Designing a nanobody against an ANTAR domain-containing protein

The target is an ANTAR domain-containing protein from Acuticoccus, possibly a single domain of it.

Target sequence: MADAGPGRAALDRLTGPLENVAALLCFVAGDGWDEARADVIVRLHQVGNRRDVADAIRTAERTVRAEIDAATAIDHLADKLRRRLDGAERACITDMVSKVAYAGSNSSTRASRAVARLLKG

Starting nanobody, numbered sequentially along the chain: QVQLVESGGGLVQAGGSLRLSCAASGRYFSYLNVAWFRQAPGKEREFVAAVEDDDDTHYADSVKGRFTISRDNAKNTVFLQMNSLKPEDTAVYYCAATLLDPDSYSEEEFDYWGQGTQVTVSS

In silico complex, binder last:
């Protein structure tokens, strides 16, 4: 968990907003991602073109498999999004995070963590 | 979740026709890209045809002109009309789907798979 090796490097490679949102939703959903995946994809199609959404989801899924500590990843991604996006965009992402909160065993706690970071300041 | 159920397979003589159906469950059918793959004994699974959510179609060279893929959004069903069948078309046919745009139509790009239906073309 203090290891900044390949996991941190994978997070740093996520440069686009859609990639960061997709990764955040994957980490929040956790073990519930398979259940939440379809709803997330359909929602992301409302804010991104189909190619970009496909690339973002595939990249996010690879990133999550890099065995990164979920709490660390959520904090990093949510802080990045908060700093890069305006209030309306952050509210949109907060809504998406809230919708995956039911998906897995730790998703509610992870969603609360992400929302707190997105709405900070 | 998306569930796919194939039907319409069977035994047919060379030159004959079959129509395969892939019924999809769920509320996201209009967002699905649906493909048929097939696997002959001892061979790798190969792409046959796809219909995208905007009704664009794609075919493997080996089936162009003989097979027609279509979708019926009212019935949540994708069809594969197979005409002029050859013994080389003998395979298990799989329906597969994804909500993401496919690039190469490789099997790794498809997330949901049916159980397969056998098509046997006798000479």
């Amino acid at each position: 968990m203090a290891d900044a090796g390949p996991g941190r490097a994978a997070l740093d490679r996520l440069t686009g907003p859609l990639e960061n949102v997709a990764a955040l939703l994957c980490f929040v959903a956790g073990d519930g991602w398979d259940e939440a995946r379809a709803d997330v994809i359909v929602r992301l199609h409302q804010v991104g073109n189909r190619r970009d959404v496909a690339d973002a989801i595939r990249t996010a899924e690879r990133t999550v498999r890099a065995e990164i500590d979920a709490a660390t990843a959520i904090d990093h991604l949510a802080d990045k999004l908060r700093r890069r996006l305006d209030g309306a965009e952050r509210a949109c992402i907060t809504d998406m995070v809230s919708k995956v909160a039911y998906a897995g065993s730790n998703s509610s706690t992870r969603a609360s963590r992400a929302v707190a970071r997105l709405l900070k300041g | 979740q998306v569930q796919l159920v194939e039907s319409g397979g069977g035994l047919v003589q060379a030159g004959g026709s079959l129509r395969l159906s892939c019924a999809a469950s769920g509320r996201y059918f209009s967002y699905l890209n649906v493909a048929w793959f097939r696997q002959a004994p001892g061979k790798e699974r190969e792409f046959v045809a796809a219909v995208e959510d905007d009704d664009d179609t794609h075919y493997a060279d080996s089936v162009k002109g003989r097979f027609t893929i279509s979708r019926d959004n009212a019935k949540n069903t994708v069809f594969l009309q197979m005409n002029s069948l050859k013994p080389e078309d003998t395979a298990v046919y799989y329906c597969a789907a994804t909500l993401l745009d496919p690039d190469s139509y490789s099997e790794e790009e498809f997330d949901y798979w049916g159980q397969g239906t056998q098509v046997t073309v006798s000479s």

All structures and binding outcomes here come from prediction, and none has been measured.

Trial 1, Asn33Gln/Tyr112Met, ranks about level with the starting design, which stays the running best. In the binder's CDR1, the longer amide of Gln33 only grazes target Arg50, as Asn33 does. Tyr112 brushes target Arg37 and Ala38, while methionine makes no lasting contact. Binder residues 31, 53 and 99 gain contacts with Arg50, to no evident benefit.

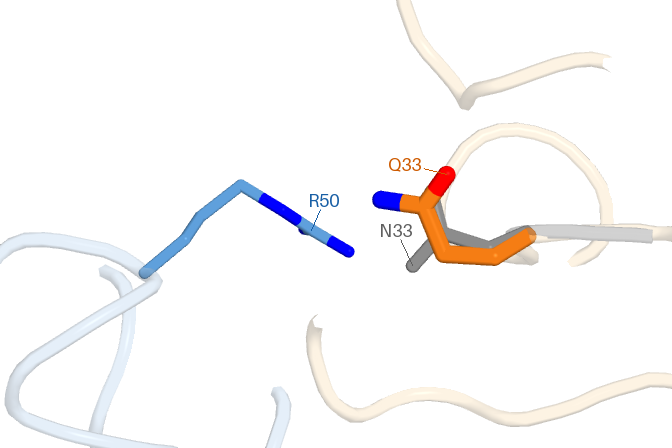
Asn33Gln beside target Arg50, with the old side chain in gray, the new one in orange and the target in blue. The close-ups each come from a single predicted structure, whose polar contacts are dashed; only those that persist from model to model count as bonds in the text.

Trial 2, Asp111Tyr/Tyr112Met, is expected to hurt badly. Asp111, in CDR3, forms a salt bridge with target Arg37 that neutral tyrosine cannot make, and the variant has no reliable placement on the target. Because Tyr112Met was tolerated in trial 1, suspicion falls on the loss of the aspartate.

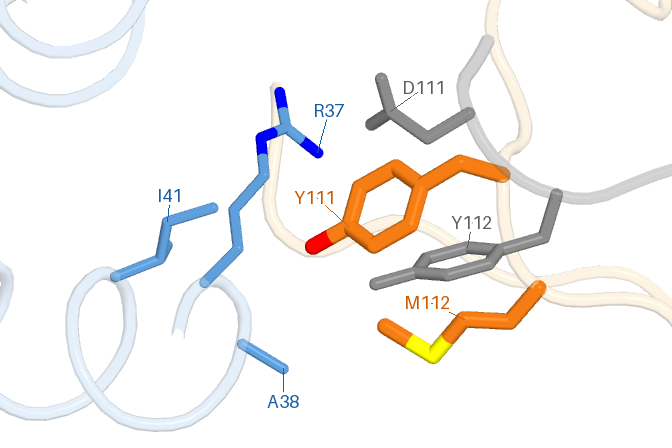
Asp111Tyr/Tyr112Met with target Arg37, Ala38 and Ile41.

Trial 3, Tyr31Arg/Asp111Gly, ranks worse than the running best. The ring of binder Tyr31, which rests against target Val42, gives way to a flexible cation, and glycine removes the charge that pairs with target Arg37. The bound arrangement becomes uncertain. Losing the salt bridge is a plausible cause, though the two mutations cannot be separated.

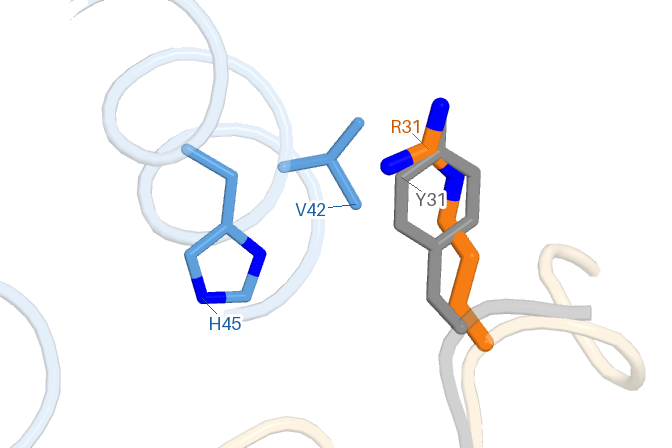
Tyr31Arg near target Val42 and His45.

In trial 4, Tyr28Met/Asp101Trp is predicted to diminish binding sharply. Tyr28, in CDR1, lies across target Ala38, Asp39 and Val42 and hydrogen-bonds to Asp39. Asp101, in CDR3, pairs with target Arg50 and bonds through the backbone to Arg58. Methionine lacks the ring and hydroxyl, and tryptophan replaces a charge with bulk. Either could explain why no dependable complex emerges.

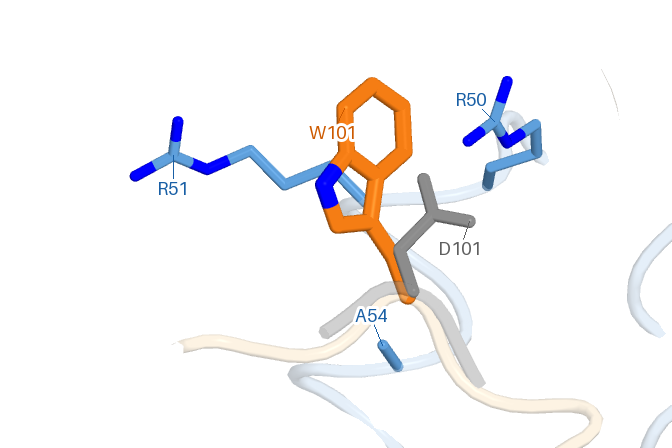
Asp101Trp among target Arg50, Arg51 and Ala54.

Trial 5, Leu99Phe/Leu100Met, ranks far worse. These CDR3 leucines cover a largely nonpolar patch: Leu99 meets target Ala38 and Ile41, and Leu100 meets Ile41, Ala54, Ile57 and Arg58. Both replacements are hydrophobic, yet the model cannot dock the variant with confidence. This suggests that shape matters as well as hydrophobicity at one or both positions.

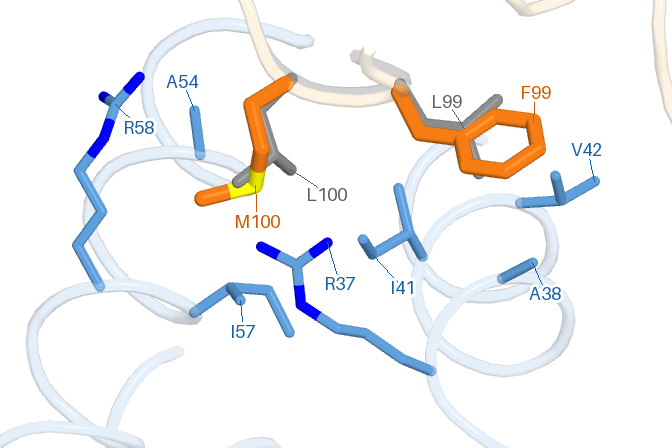
Leu99Phe/Leu100Met with target Arg37, Ala38, Ile41, Val42, Ala54, Ile57 and Arg58.

Trial 6, Asp53Lys/Leu99Gly, is expected to hurt a great deal. Asp53, in CDR2, makes a salt bridge with target Arg50, so lysine would turn attraction into repulsion. Glycine strips away the side chain covering target Ala38 and Ile41. No trustworthy pose results, and either mutation may be responsible.

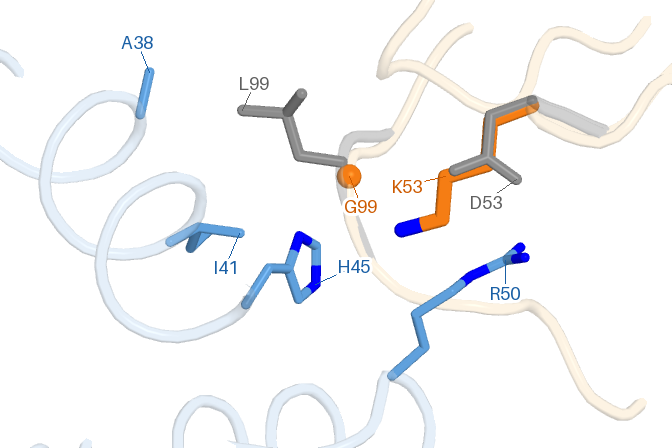
Asp53Lys/Leu99Gly laid onto the earlier design's pose, with target Ala38, Ile41, His45 and Arg50.

Trial 7, Asn33His/Asp101Glu/Asp103Tyr, is predicted to boost binding and becomes the running best. Glu101 keeps the negative charge and the backbone bond to target Arg58, but its salt bridge moves from Arg50 to Arg51. Position 103 gives up its own bridge to Arg51, and the tyrosine instead lies against Arg51 and Arg58 and hydrogen-bonds to target Asp55. His33 has no consistent contact. Arginine offers both a charge for an acid and a broad surface for a ring, which may explain the gain, although no single mutation can be credited.

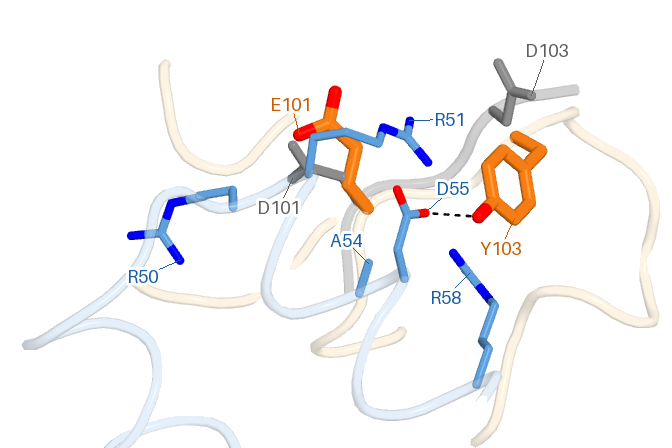
Asp101Glu/Asp103Tyr with target Arg50, Arg51, Ala54, Asp55 and Arg58.

With Tyr28Asn/Pro102Tyr, trial 8 ranks much worse than the new running best. Asparagine can hydrogen-bond, but is probably too small to cover target Ala38, Asp39 and Val42 as Tyr28 does. Binder Pro102 has a backbone hydrogen bond to target Arg51, and replacing it may also reshape CDR3. The variant's position on the target is unresolved.

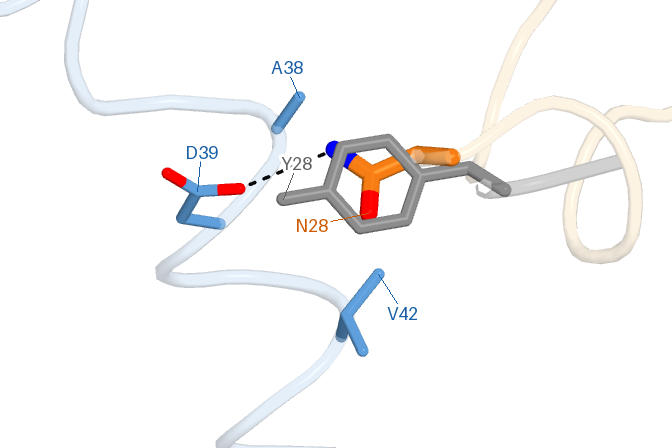
Tyr28Asn beside target Ala38, Asp39 and Val42.

Trial 9, Tyr31Lys alone, is expected to help and is carried forward. Lysine rests on target Val42 as tyrosine did, presumably through the hydrocarbon part of its side chain, so this contact needs no ring. Binder Tyr103 loses its hydrogen bond to target Asp55, and the contacts do not explain the improvement. Tolerance of a cation here does hint that Asp111Gly was the problem in trial 3.

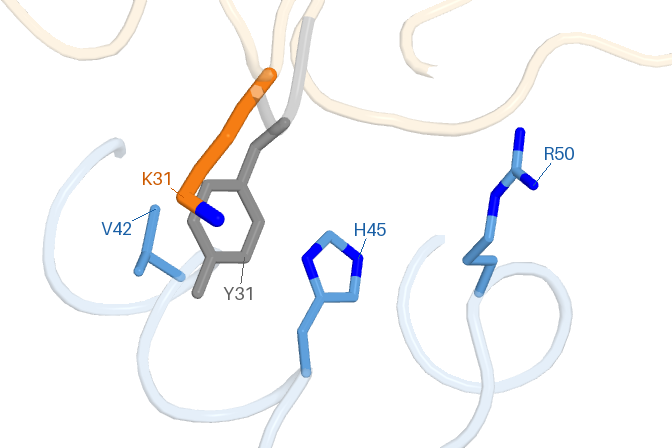
Tyr31Lys with target Val42, His45 and Arg50.

Trial 10, Tyr28Arg/Tyr112Ser, is predicted to diminish binding greatly. Arginine might in principle pair with target Asp39, but it gives up the ring that covers Ala38 and Val42, and no convincing complex is found. Since binder Tyr112 only skims target Arg37, position 28 is the likelier cause.

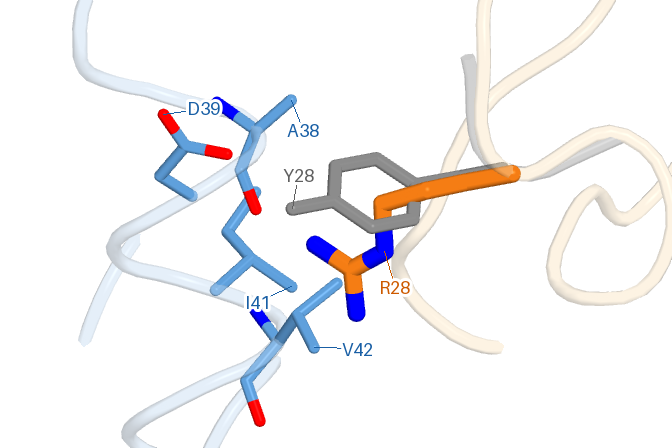
Tyr28Arg laid onto the earlier design's pose, with target Ala38, Asp39, Ile41 and Val42.

Trial 11, Asp55Gly/Pro102Ile, ranks better, and both mutations join the running best. The binder's residue 55, in CDR2, has no persistent target contact before or after. Ile102 trades the backbone bond to target Arg51 for a light touch on Arg58, while binder Asp111 now nestles against target Arg37 as well as pairing with it. A subtle loop adjustment may be at work. Proline is evidently dispensable, which casts more suspicion on Tyr28Asn in trial 8.

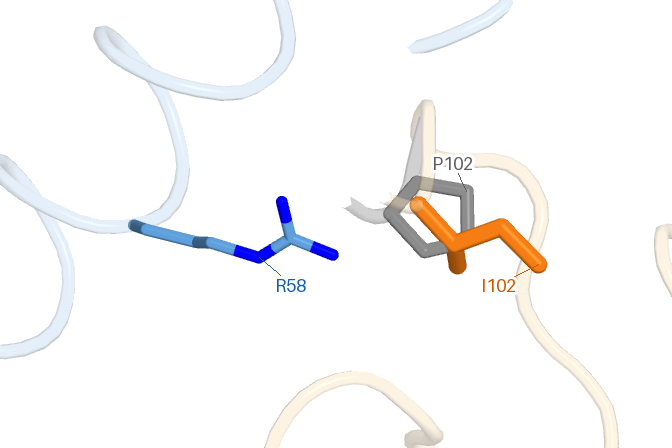
Pro102Ile next to target Arg58.

Trial 12, Tyr28Val/Tyr103Trp, is expected to hurt severely. Valine reaches only target Ala38, losing Val42 and Asp39 along with the hydrogen bond. Trp103 leans on target Arg51 just as Tyr103 does. The visible loss is thus at position 28, though tryptophan may carry its own cost.

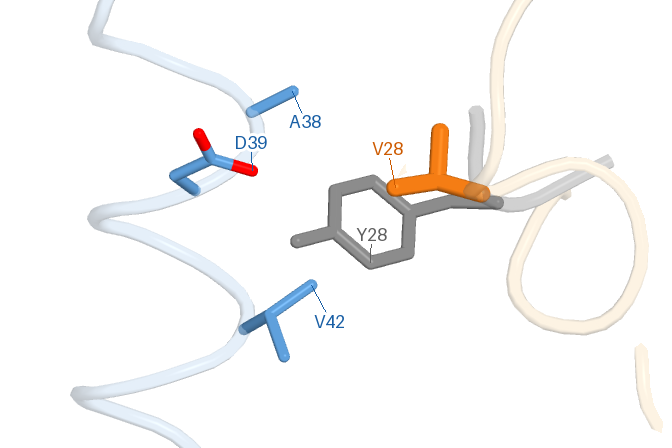
Tyr28Val with target Ala38, Asp39 and Val42.

In trial 13, the single mutation Leu100Ser ranks far below the running best. A small polar side chain replaces the leucine that spans target Ile41, Ala54, Ile57 and Arg58, and the model no longer settles on a binding mode. Here the effect belongs to one position, and the natural inference is that this patch needs nonpolar cover.

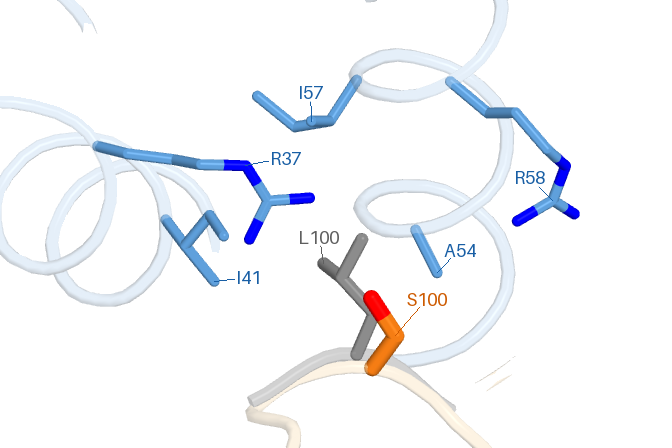
Leu100Ser among target Arg37, Ile41, Ala54, Ile57 and Arg58.

Trial 14, Tyr28Phe/Tyr103Thr/Asp111Arg, is predicted to diminish binding substantially. Phe28 keeps the ring contacts but cannot hydrogen-bond to target Asp39, and Thr103 loses touch with target Arg51. Arg111 gains salt bridges to target Asp34 and Glu61, the latter an unfavorable neighbor for Asp111, but now faces the like charge of Arg37. Binder Glu109 also loses its backbone bond to target Arg58. The new salt bridges apparently do not make up for these combined losses.

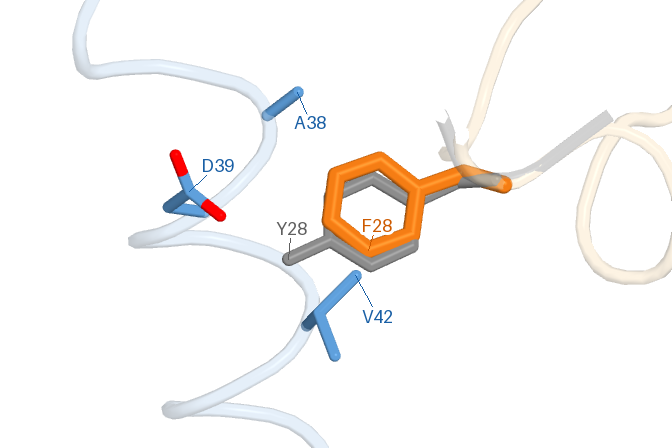
Tyr28Phe beside target Ala38, Asp39 and Val42.

Trial 15, Asp53Tyr/Asp111Trp, ranks much worse. Tyr53 sits against target Arg50 and Trp111 against target Arg37, but both salt bridges are gone. Binder Tyr103 gains contact with target Arg58, and binder Glu109 exchanges its backbone bond to that arginine for a salt bridge. Despite these additions, a ring seems a poor substitute for an acid at one or both sites.

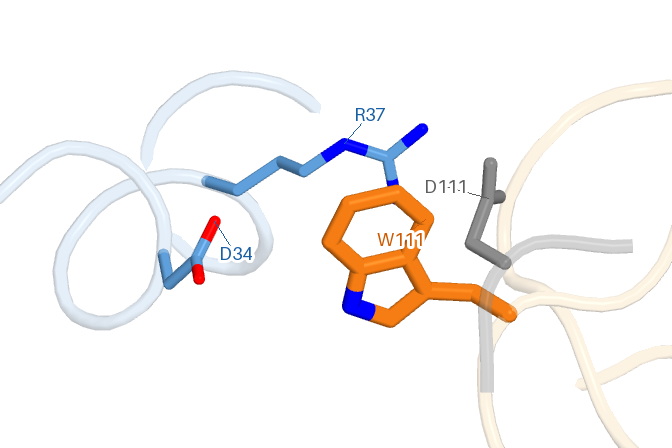
Asp111Trp near target Asp34 and Arg37.

Trial 16, Glu101Ser/Ile102Val, is expected to hurt. In the running best, Glu101 now lies along target Arg50 and forms its salt bridge there. Serine preserves only the backbone bond to target Arg58, and Val102 drops the faint contact that Ile102 has with Arg58. Losing the acid is the more likely explanation.

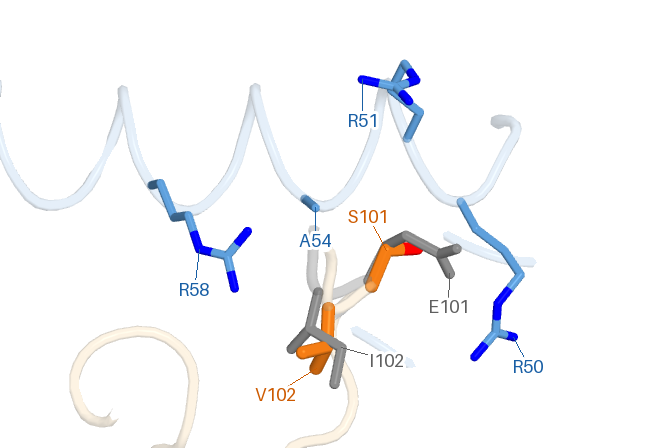
Glu101Ser/Ile102Val with target Arg50, Arg51, Ala54 and Arg58.

Trial 17, His33Tyr/Glu101Tyr/Asp111Trp, is predicted to diminish binding markedly. His33 hydrogen-bonds to target Arg50 in the running best, and tyrosine does likewise. Tyr101 contacts target Arg50 and Arg51, hydrogen-bonding to the latter, while Trp111 covers target Arg37 and Ile41. Binder Tyr103 reaches target Asp55, and Glu109 again switches to a salt bridge with target Arg58. The added contacts apparently cannot replace the charge pairs lost at 101 and 111.

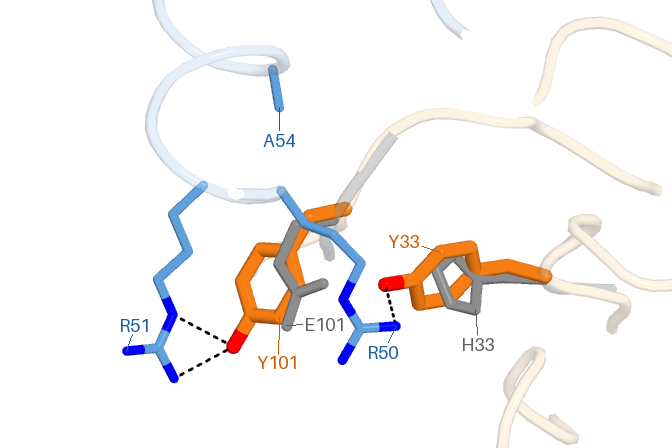
His33Tyr/Glu101Tyr with target Arg50, Arg51 and Ala54.

The best design overall comes from trial 11 and carries Tyr31Lys/Asn33His/Asp55Gly/Asp101Glu/Pro102Ile/Asp103Tyr. It ranks far better than the start, and its interface is predicted with confidence.

Final nanobody: QVQLVESGGGLVQAGGSLRLSCAASGRYFSKLHVAWFRQAPGKEREFVAAVEDDGDTHYADSVKGRFTISRDNAKNTVFLQMNSLKPEDTAVYYCAATLLEIYSYSEEEFDYWGQGTQVTVSS

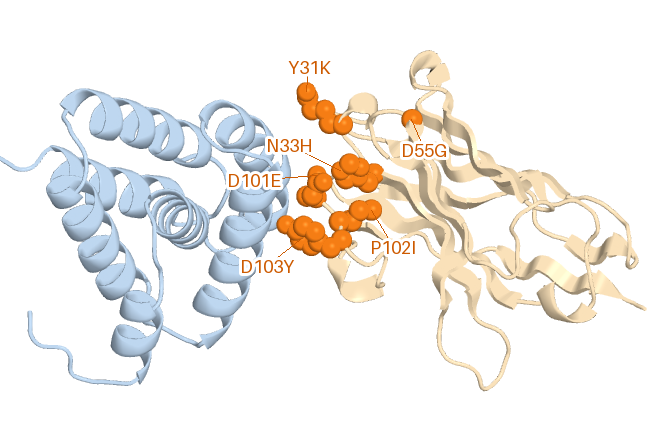
The final complex, with the target in pale blue, the binder in pale orange and side chains that differ from the start as orange spheres.

On this helical target, the predictions favor nonpolar cover combined with acids that meet the arginines. Binder Leu99 and Leu100 cover the patch around target Ile41, with the clearest evidence for Leu100. Tyr28 supplies a ring over target Ala38 and Val42 and a hydroxyl for Asp39, which also pairs with binder Arg27. Asp53 and Glu101 engage target Arg50, and Asp111 engages Arg37. Around these, the favored design has Lys31 on target Val42, His33 bonding to Arg50, Tyr103 on Arg51, and backbone bonds from residues 101 and 109 to Arg58.

The predictions argue against replacing Tyr28, shrinking or reshaping the leucine pair, and neutralizing or reversing the acids at 53, 101 and 111, although most of this evidence comes from combined mutations. Positions 31, 33, 55, 102 and 103 have room for change, but extra contacts elsewhere are not expected to repay the loss of those central interactions.